# Mutating a minibinder against a Hit-like protein

The target is a Hit-like protein from Candidatus Gottesmanbacteria.

Target sequence: MTAGIASLCSLSREKSAEVIFEDENTLALLDIFPSAPGHTLIIPKKHYVNITQLSSEELKCLFSSVSKLVTILGRVFDTVSFTIGINQGEISGVPHLHVHIIPRFAGDGGGIVQGVVNNKPKESLKEIGEKIRKEIYE

Starting binder sequence: GESEDDRSRRARLEPLARAAQIMIIIYQAYLEEMEKKNGGNDEEDKEEIKRLRKEIEELEKILEELLEELEQ

This is the structural model for those sequences.
Amino acid sequence: MTAGIASLCSLSREKSAEVIFEDENTLALLDIFPSAPGHTLIIPKKHYVNITQLSSEELKCLFSSVSKLVTILGRVFDTVSFTIGINQGEISGVPHLHVHIIPRFAGDGGGIVQGVVNNKPKESLKEIGEKIRKEIYE
Amino acid sequence: GESEDDRSRRARLEPLARAAQIMIIIYQAYLEEMEKKNGGNDEEDKEEIKRLRKEIEELEKILEELLEELEQ
């Protein structure tokens, strides 16, 4: 009976996801629950959960792929407007780093990235800035 | 319109389905690279290929179940 072997051999990326781009280090696939036409995920092939785990060269490769896909998606969907972002450390998030590329259109009902969170600080900007600069420079 | 219970269910299940899909694709890419490079002849590679195929199969079942629940 070859059903088990055929099942393993028939595992194609087309049945599991719509992969639209692949190079040595990265994959791009359409989001299974798209917020817009062309909503794409760019993912490194190496397993990372946190952007701080990538070397400078790996970050360059990842965001070069992001830039390339933005250009391509802009031509396909005739838009220059995009929301690009990474959700990191989410409780129910994916245990693998992925960058969202979401083409934007007039009337799409969407907001902007700073609108996802509403937790205004109680400390002044000066106080917060001093804390951060201390960690960077001292 | 979608009820608050349905929105809560989608908020809980959609990230899990997305996670399953991503992991399936990453494992498939890794498997393809291993099979291409060595033809699966190294004994350690053969065991890893078998493990990856099992992991992919389990994730595909989970994804199918999640998608079915989301359609309800």

All structures and binding outcomes here come from computation, and none has been measured.

## Mutant 1

The binder gets serine in place of Ile22, lysine in place of Ala29 and lysine in place of Leu67. Its predicted affinity falls far below that of the starting design, and no reliable pose emerges. Ile22 had nestled among the target's Leu41, Val94, His96 and His98, while Leu67, on the second helix, met the target's Ile32. Swapping both for polar residues probably sacrifices hydrophobic contact.

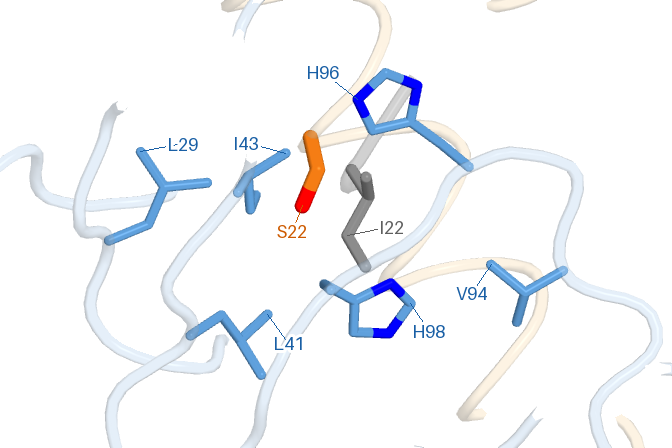
Serine in place of Ile22 near the target's Leu41, Val94, His96 and His98, with the old side chain gray, the new one orange and target residues blue. In every panel, a dashed line is a polar contact in that particular model; the text goes by what most predictions agree on, which may be fewer bonds.

## Mutant 2

The way I read the prediction, leucine in place of Glu14 with serine in place of Ile56 is a large loss for binding. The model cannot place this mutant with confidence. Glu14 had rested against the target's Phe33. Ile56 had no lasting target contact, so any harm there may come through the binder's own fold.

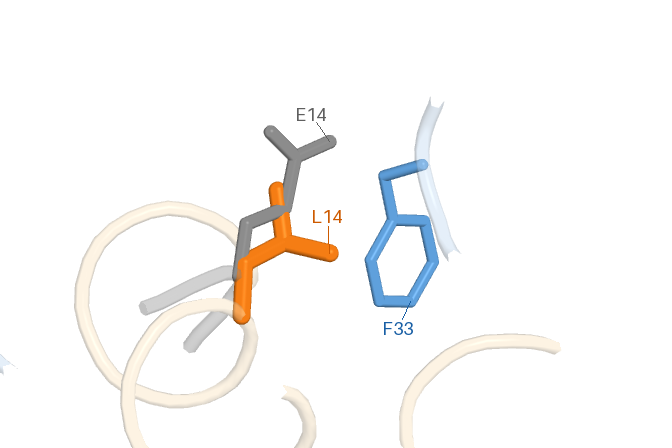
Leucine in place of Glu14, beside the target's Phe33.

## Mutant 3

Three changes are made to the binder: arginine in place of Glu14, proline in place of Ala19 and asparagine in place of Gln21. The predicted outcome is a steep decline, with no dependable pose. Gln21 had hydrogen-bonded to the backbone of the target's Ser16, and Ala19 had touched the target's Val94. Proline inside the main binding helix is a natural suspect, since it interrupts helical hydrogen bonding.

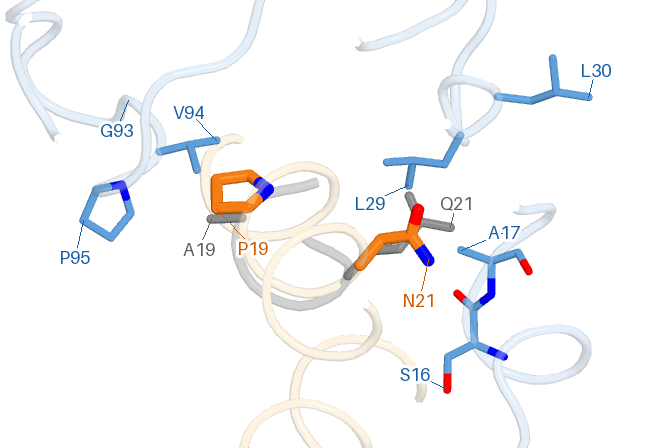
Asparagine in place of Gln21 and proline in place of Ala19, laid onto the earlier pose near the target's Ser16, Ala17 and Val94.

## Mutant 4

The modelled affinity conferred by proline in place of Glu32 and glutamine in place of Glu60 trails that of the starting design. The pose becomes uncertain. Glu60 only grazed the target's Ser16, but Glu32 formed a salt bridge with the target's Arg13. Proline cannot make that bridge and may also distort the first helix.

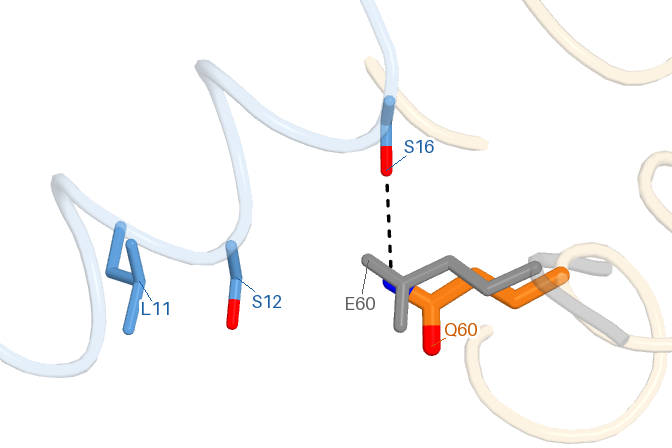
Glutamine in place of Glu60, near the target's Leu11, Ser12 and Ser16.

## Mutant 5

As I see it, phenylalanine in place of Ile22 with serine in place of Ala29 is a predicted gain for binding. Phe22 keeps isoleucine's four partners and also reaches the target's Leu29 and Ile43, suggesting a pocket with room for a ring. Where alanine hardly made contact, Ser29 hydrogen-bonds to the target's Glu22 and Lys45. Either mutation could be responsible, and both carry forward in the best design so far.

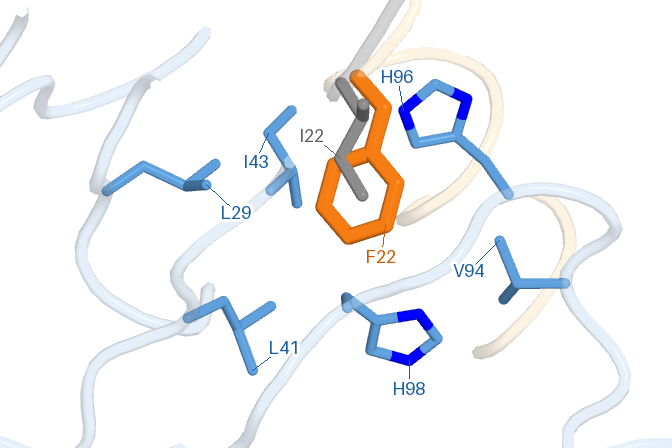
Phenylalanine in place of Ile22, with the old binder laid onto the new pose, among the target's Leu29, Leu41, Ile43, Val94, His96 and His98.

## Mutant 6

The binder now takes phenylalanine in place of Arg18 and arginine in place of Glu71. Computed binding drops sharply, and no convincing pose remains. Glu71 had no stable partner on the target, whereas Arg18 made a salt bridge with the target's Asp31. A phenyl ring offers that carboxylate neither a charge nor a hydrogen bond, which may explain the drop.

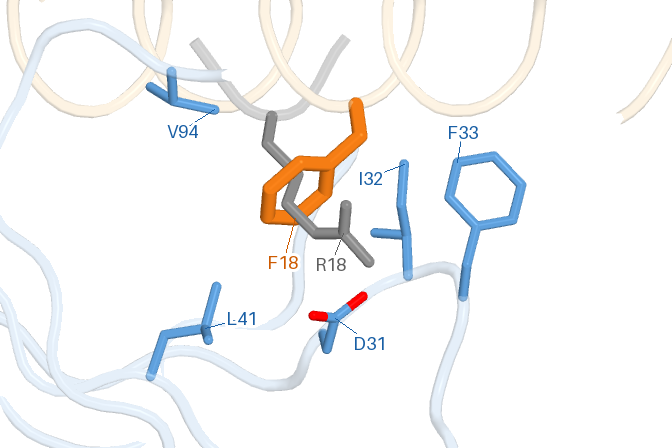
Phenylalanine in place of Arg18, near the target's Asp31 and Phe33.

## Mutant 7

With arginine in place of Pro15, isoleucine in place of Gln21 and tyrosine in place of Ile26, predicted affinity lags far behind the best design so far. The binder shifts. Tyr26 hydrogen-bonds to the backbone of the target's Pro44 but leaves the target's Ile43, and Ile21 retains only the target's Ile32. The binder's Ser29 loses both hydrogen bonds, perhaps because the bulky tyrosine displaces that end of the helix.

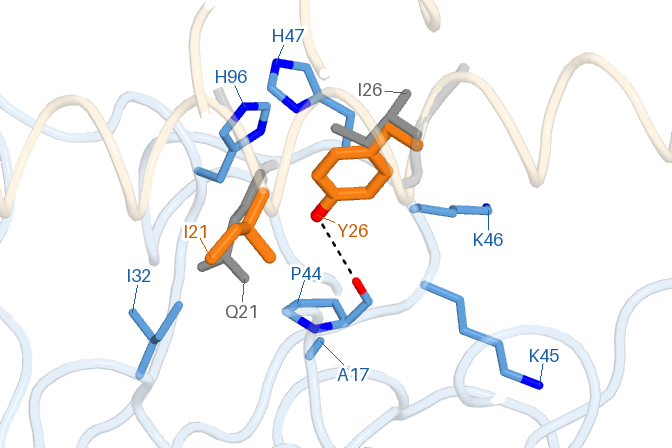
Tyrosine in place of Ile26 and isoleucine in place of Gln21, with the old binder laid onto the new pose, near the target's Ile32, Pro44 and Lys45.

## Mutant 8

To my eye, tyrosine in place of Phe22, tyrosine in place of Ser29 and asparagine in place of Gln72 add up to a heavy predicted loss. The model finds no trustworthy pose. Tyr22 would bring a hydroxyl into a largely hydrophobic pocket, and Tyr29 would put a large ring where little serine bonded to the target's Glu22 and Lys45. Gln72 had no persistent target contact to lose.

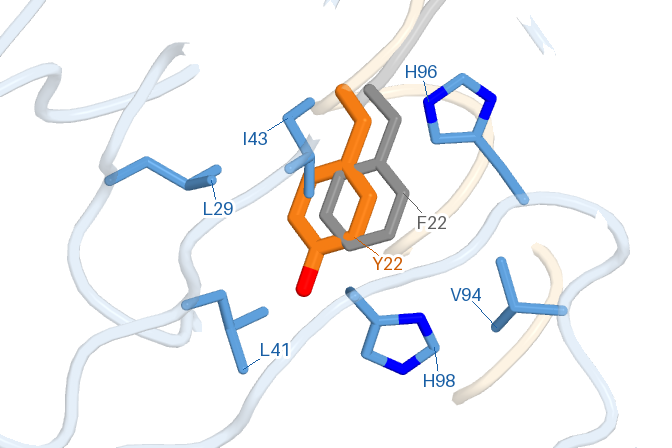
Tyrosine in place of Phe22, laid onto the earlier pose among the target's Leu41, Ile43, Val94 and His98.

## Mutant 9

Two changes are made: lysine in place of Arg18 and aspartate in place of Glu60. Predicted binding stays about the same, and neither is kept. Lys18 preserves the salt bridge to the target's Asp31 and the contact with its Phe33, so one positive side chain seems able to stand in for the other. Asp60 gains a hydrogen bond to the target's Ser16, with no evident net benefit.

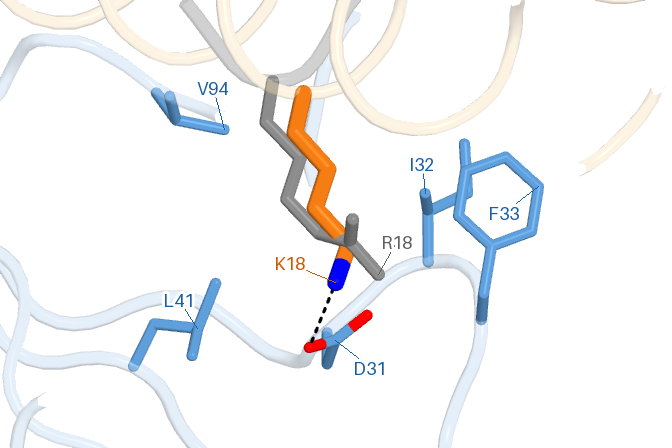
Lysine in place of Arg18, near the target's Asp31, Phe33 and Val94.

## Mutant 10

The affinity predicted with tyrosine in place of Phe22 and lysine in place of Leu70 is far below that of the best design so far. No pose is credible. Besides adding the hydroxyl at position 22, this mutant puts a charge where leucine lay against the target's Phe33. Either could be costly.

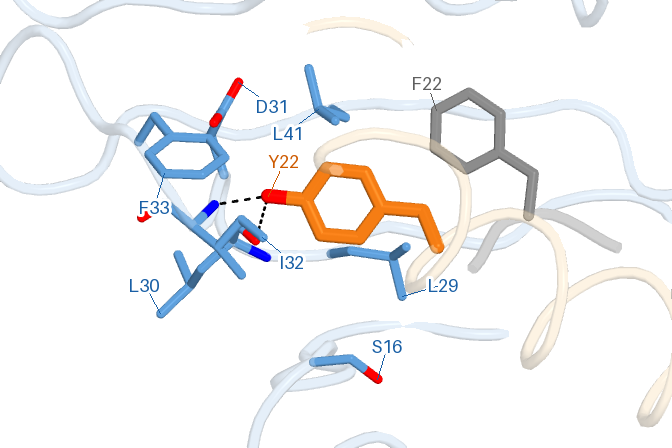
Tyrosine in place of Phe22, shown with the target's Leu29, Asp31, Ile32 and Phe33.

## Mutant 11

I read phenylalanine in place of Pro15 with arginine in place of Gln21 as a major loss for modelled binding. The binder's placement is left unresolved. Pro15 sat against the target's Gly93, and Gln21 fitted among the target's Ala17, Leu29 and Ile32. Both replacements are larger, so crowding is plausible.

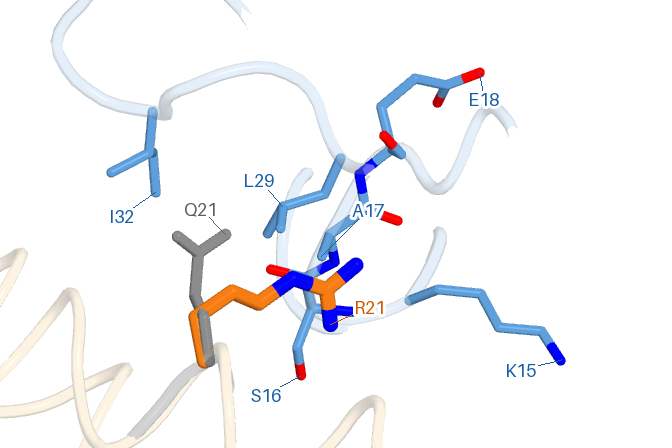
Arginine in place of Gln21, laid onto the earlier pose near the target's Ser16, Ala17, Leu29 and Ile32.

## Mutant 12

The binder receives aspartate in place of Glu14 and glutamate in place of Ala19. The computed result is a severe decline, without a reliable pose. Aspartate keeps the charge but has less reach toward the target's Phe33. Glu19 would bring a charge to the target's nonpolar Val94 and Pro95, which alanine only brushed, and that may be a poor match.

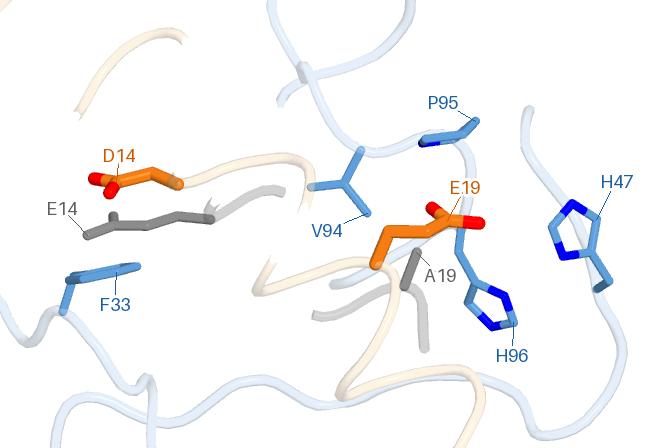
Glutamate in place of Ala19 and aspartate in place of Glu14, near the target's Phe33, Val94 and Pro95.

## Mutant 13

Valine in place of Gln21, tyrosine in place of Ile26 and glutamine in place of Ser29 give a predicted affinity far short of the best design so far. The pose is again uncertain. Valine cannot make Gln21's hydrogen bond to the target's Ser16, and the other two mutations add bulk beside the target's Lys45. Tyr26 also featured in mutant 7, which raises suspicion without isolating it.

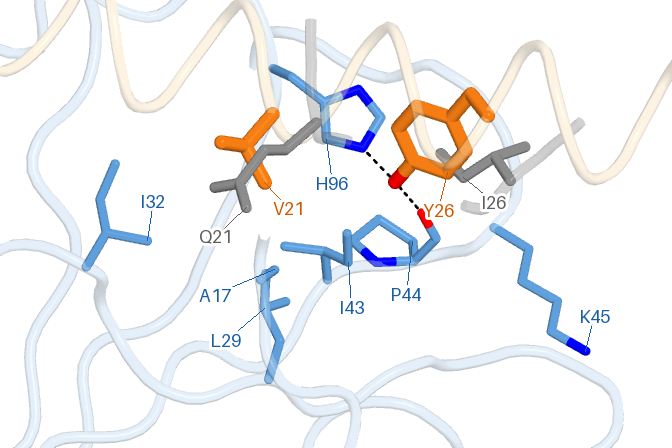
Tyrosine in place of Ile26 and valine in place of Gln21, near the target's Ile32, Ile43 and Lys45.

## Mutant 14

The way I see it, tyrosine in place of both Phe22 and Glu60 is a large predicted loss. No firm pose appears. Glu60 scarcely met the target, while Phe22 touched six of its residues. Tyr22 has now fared badly with three different sets of companions, so I infer that the pocket dislikes the hydroxyl.

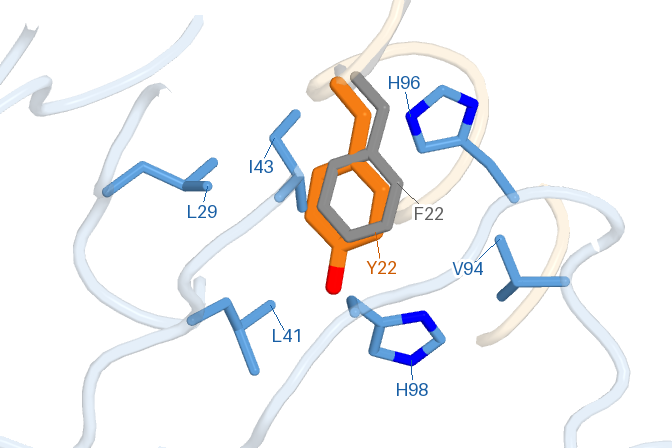
Tyrosine in place of Phe22, laid onto the earlier pose among the target's Leu29, Leu41, His96 and His98.

## Mutant 15

Two changes go into the binder: glycine in place of Pro15 and valine in place of Ile25. The predicted outcome is an improvement, and both join the best design so far. Gly15 only skims the target's Gly93 and Val94. Val25 keeps the target's Val19 and Leu27 but loses its Leu29 and Ile43, while the binder's Arg18 picks up the target's Val94. These contacts don't readily explain the gain, though smaller side chains might let the helix settle better.

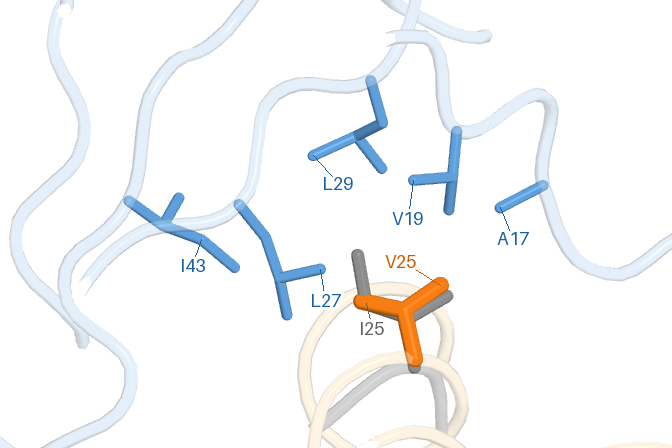
Valine in place of Ile25, near the target's Val19, Leu27, Leu29 and Ile43.

## Mutant 16

The computed affinity conferred by leucine in place of Glu14 and glutamate in place of Arg18 trails that of the best design so far by a wide margin. There is no dependable pose. The charge reversal at position 18 would turn a salt bridge with the target's Asp31 into likely repulsion. Leu14, beside the target's Phe33, was also in mutant 2 and may share the blame.

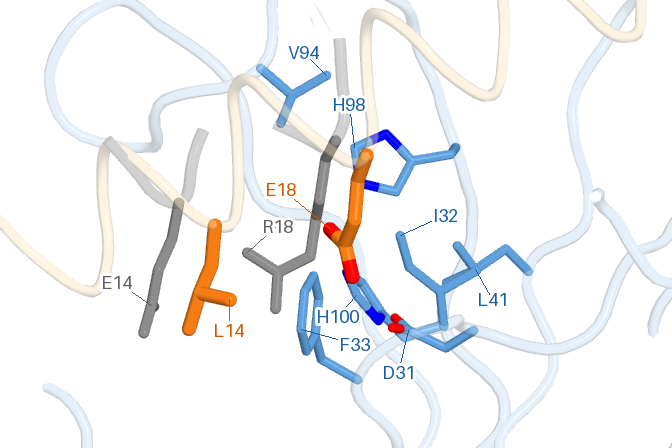
Glutamate in place of Arg18 and leucine in place of Glu14, near the target's Asp31 and Phe33.

## Mutant 17

For me, glutamine in place of Arg18 with tyrosine in place of Ala19 is a non-event for predicted binding, and the pair is not kept. Gln18 trades the salt bridge with the target's Asp31 for a hydrogen bond. Tyr19 spreads over the target's Val94, Pro95 and His96, far beyond alanine's reach, while the binder's Leu67 loses the target's Ile32. Gains and losses may be cancelling.

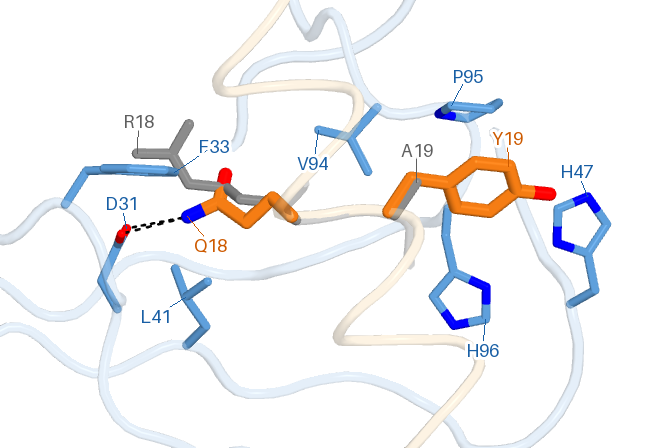
Glutamine in place of Arg18 and tyrosine in place of Ala19, near the target's Asp31, Val94, Pro95 and His96.

## Mutant 18

The binder gets tyrosine in place of Ala19, valine in place of Gln21 and arginine in place of Glu60. Predicted binding improves, the pose shifts, and all three are kept. Tyr19 again covers the target's Val94, Pro95 and His96, this time with the binder's Arg18 in place. Val21 gives up the hydrogen bond to the target's Ser16 and touches only its Ile32. Arg60 makes little contact, but removes a negative charge near the target's Glu14. Added packing and reduced repulsion could both contribute.

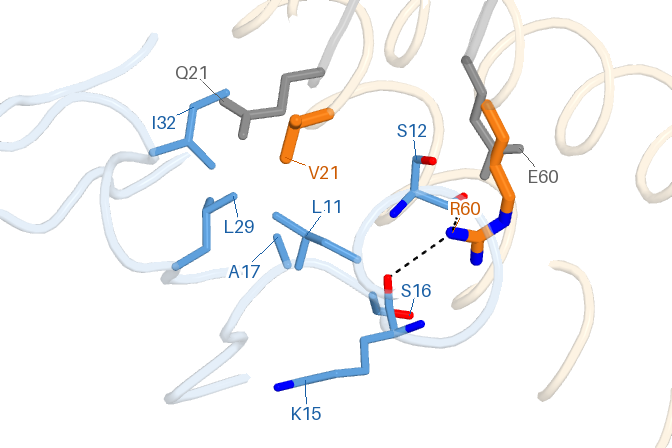
Valine in place of Gln21 and arginine in place of Glu60, near the target's Leu11, Ser16 and Ile32.

## What this target wants

Mutant 18 is the best design overall, with a confidently modelled interface and far better predicted binding than the start. It carries Gly15, Tyr19, Val21, Phe22, Val25, Ser29 and Arg60.

Final binder sequence: GESEDDRSRRARLEGLARYAVFMIVIYQSYLEEMEKKNGGNDEEDKEEIKRLRKEIEELRKILEELLEELEQ

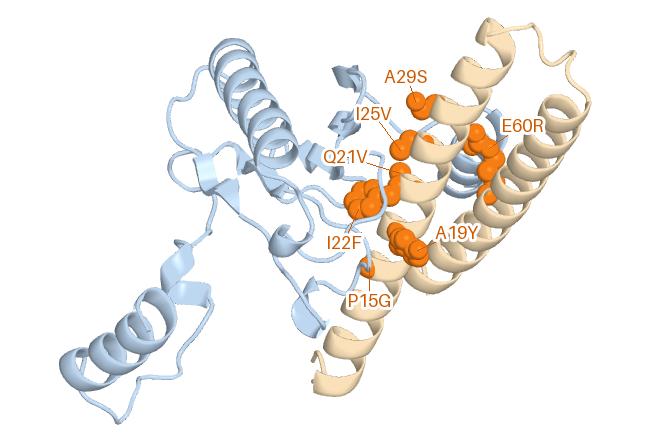
The final complex, with the target pale blue, the binder pale orange and side chains that differ from the start as orange spheres.

The predictions favor a first helix centred on Phe22, in the pocket formed by the target's Leu29, Leu41, Ile43, Val94, His96 and His98. Around it, they favor an aromatic ring at binder position 19 over the target's Val94 to His96, and modest hydrophobic side chains at 21, 25 and 26. Two polar contacts flank this core: arginine or lysine at 18 pairs with the target's Asp31, and serine at 29 bonds to its Glu22 and Lys45. The binder's Glu14, Ala17, Leu67 and Leu70 surround the target's Phe33.

The predictions disfavor tyrosine or serine at binder position 22, large side chains at 15 and 29, tyrosine at 26, and phenylalanine or glutamate at 18. They also argue against replacing Glu14, putting glutamate at 19, adding proline to the first helix, or putting lysine at 67 or 70. Every mutant combined mutations, so each of these preferences is an inference.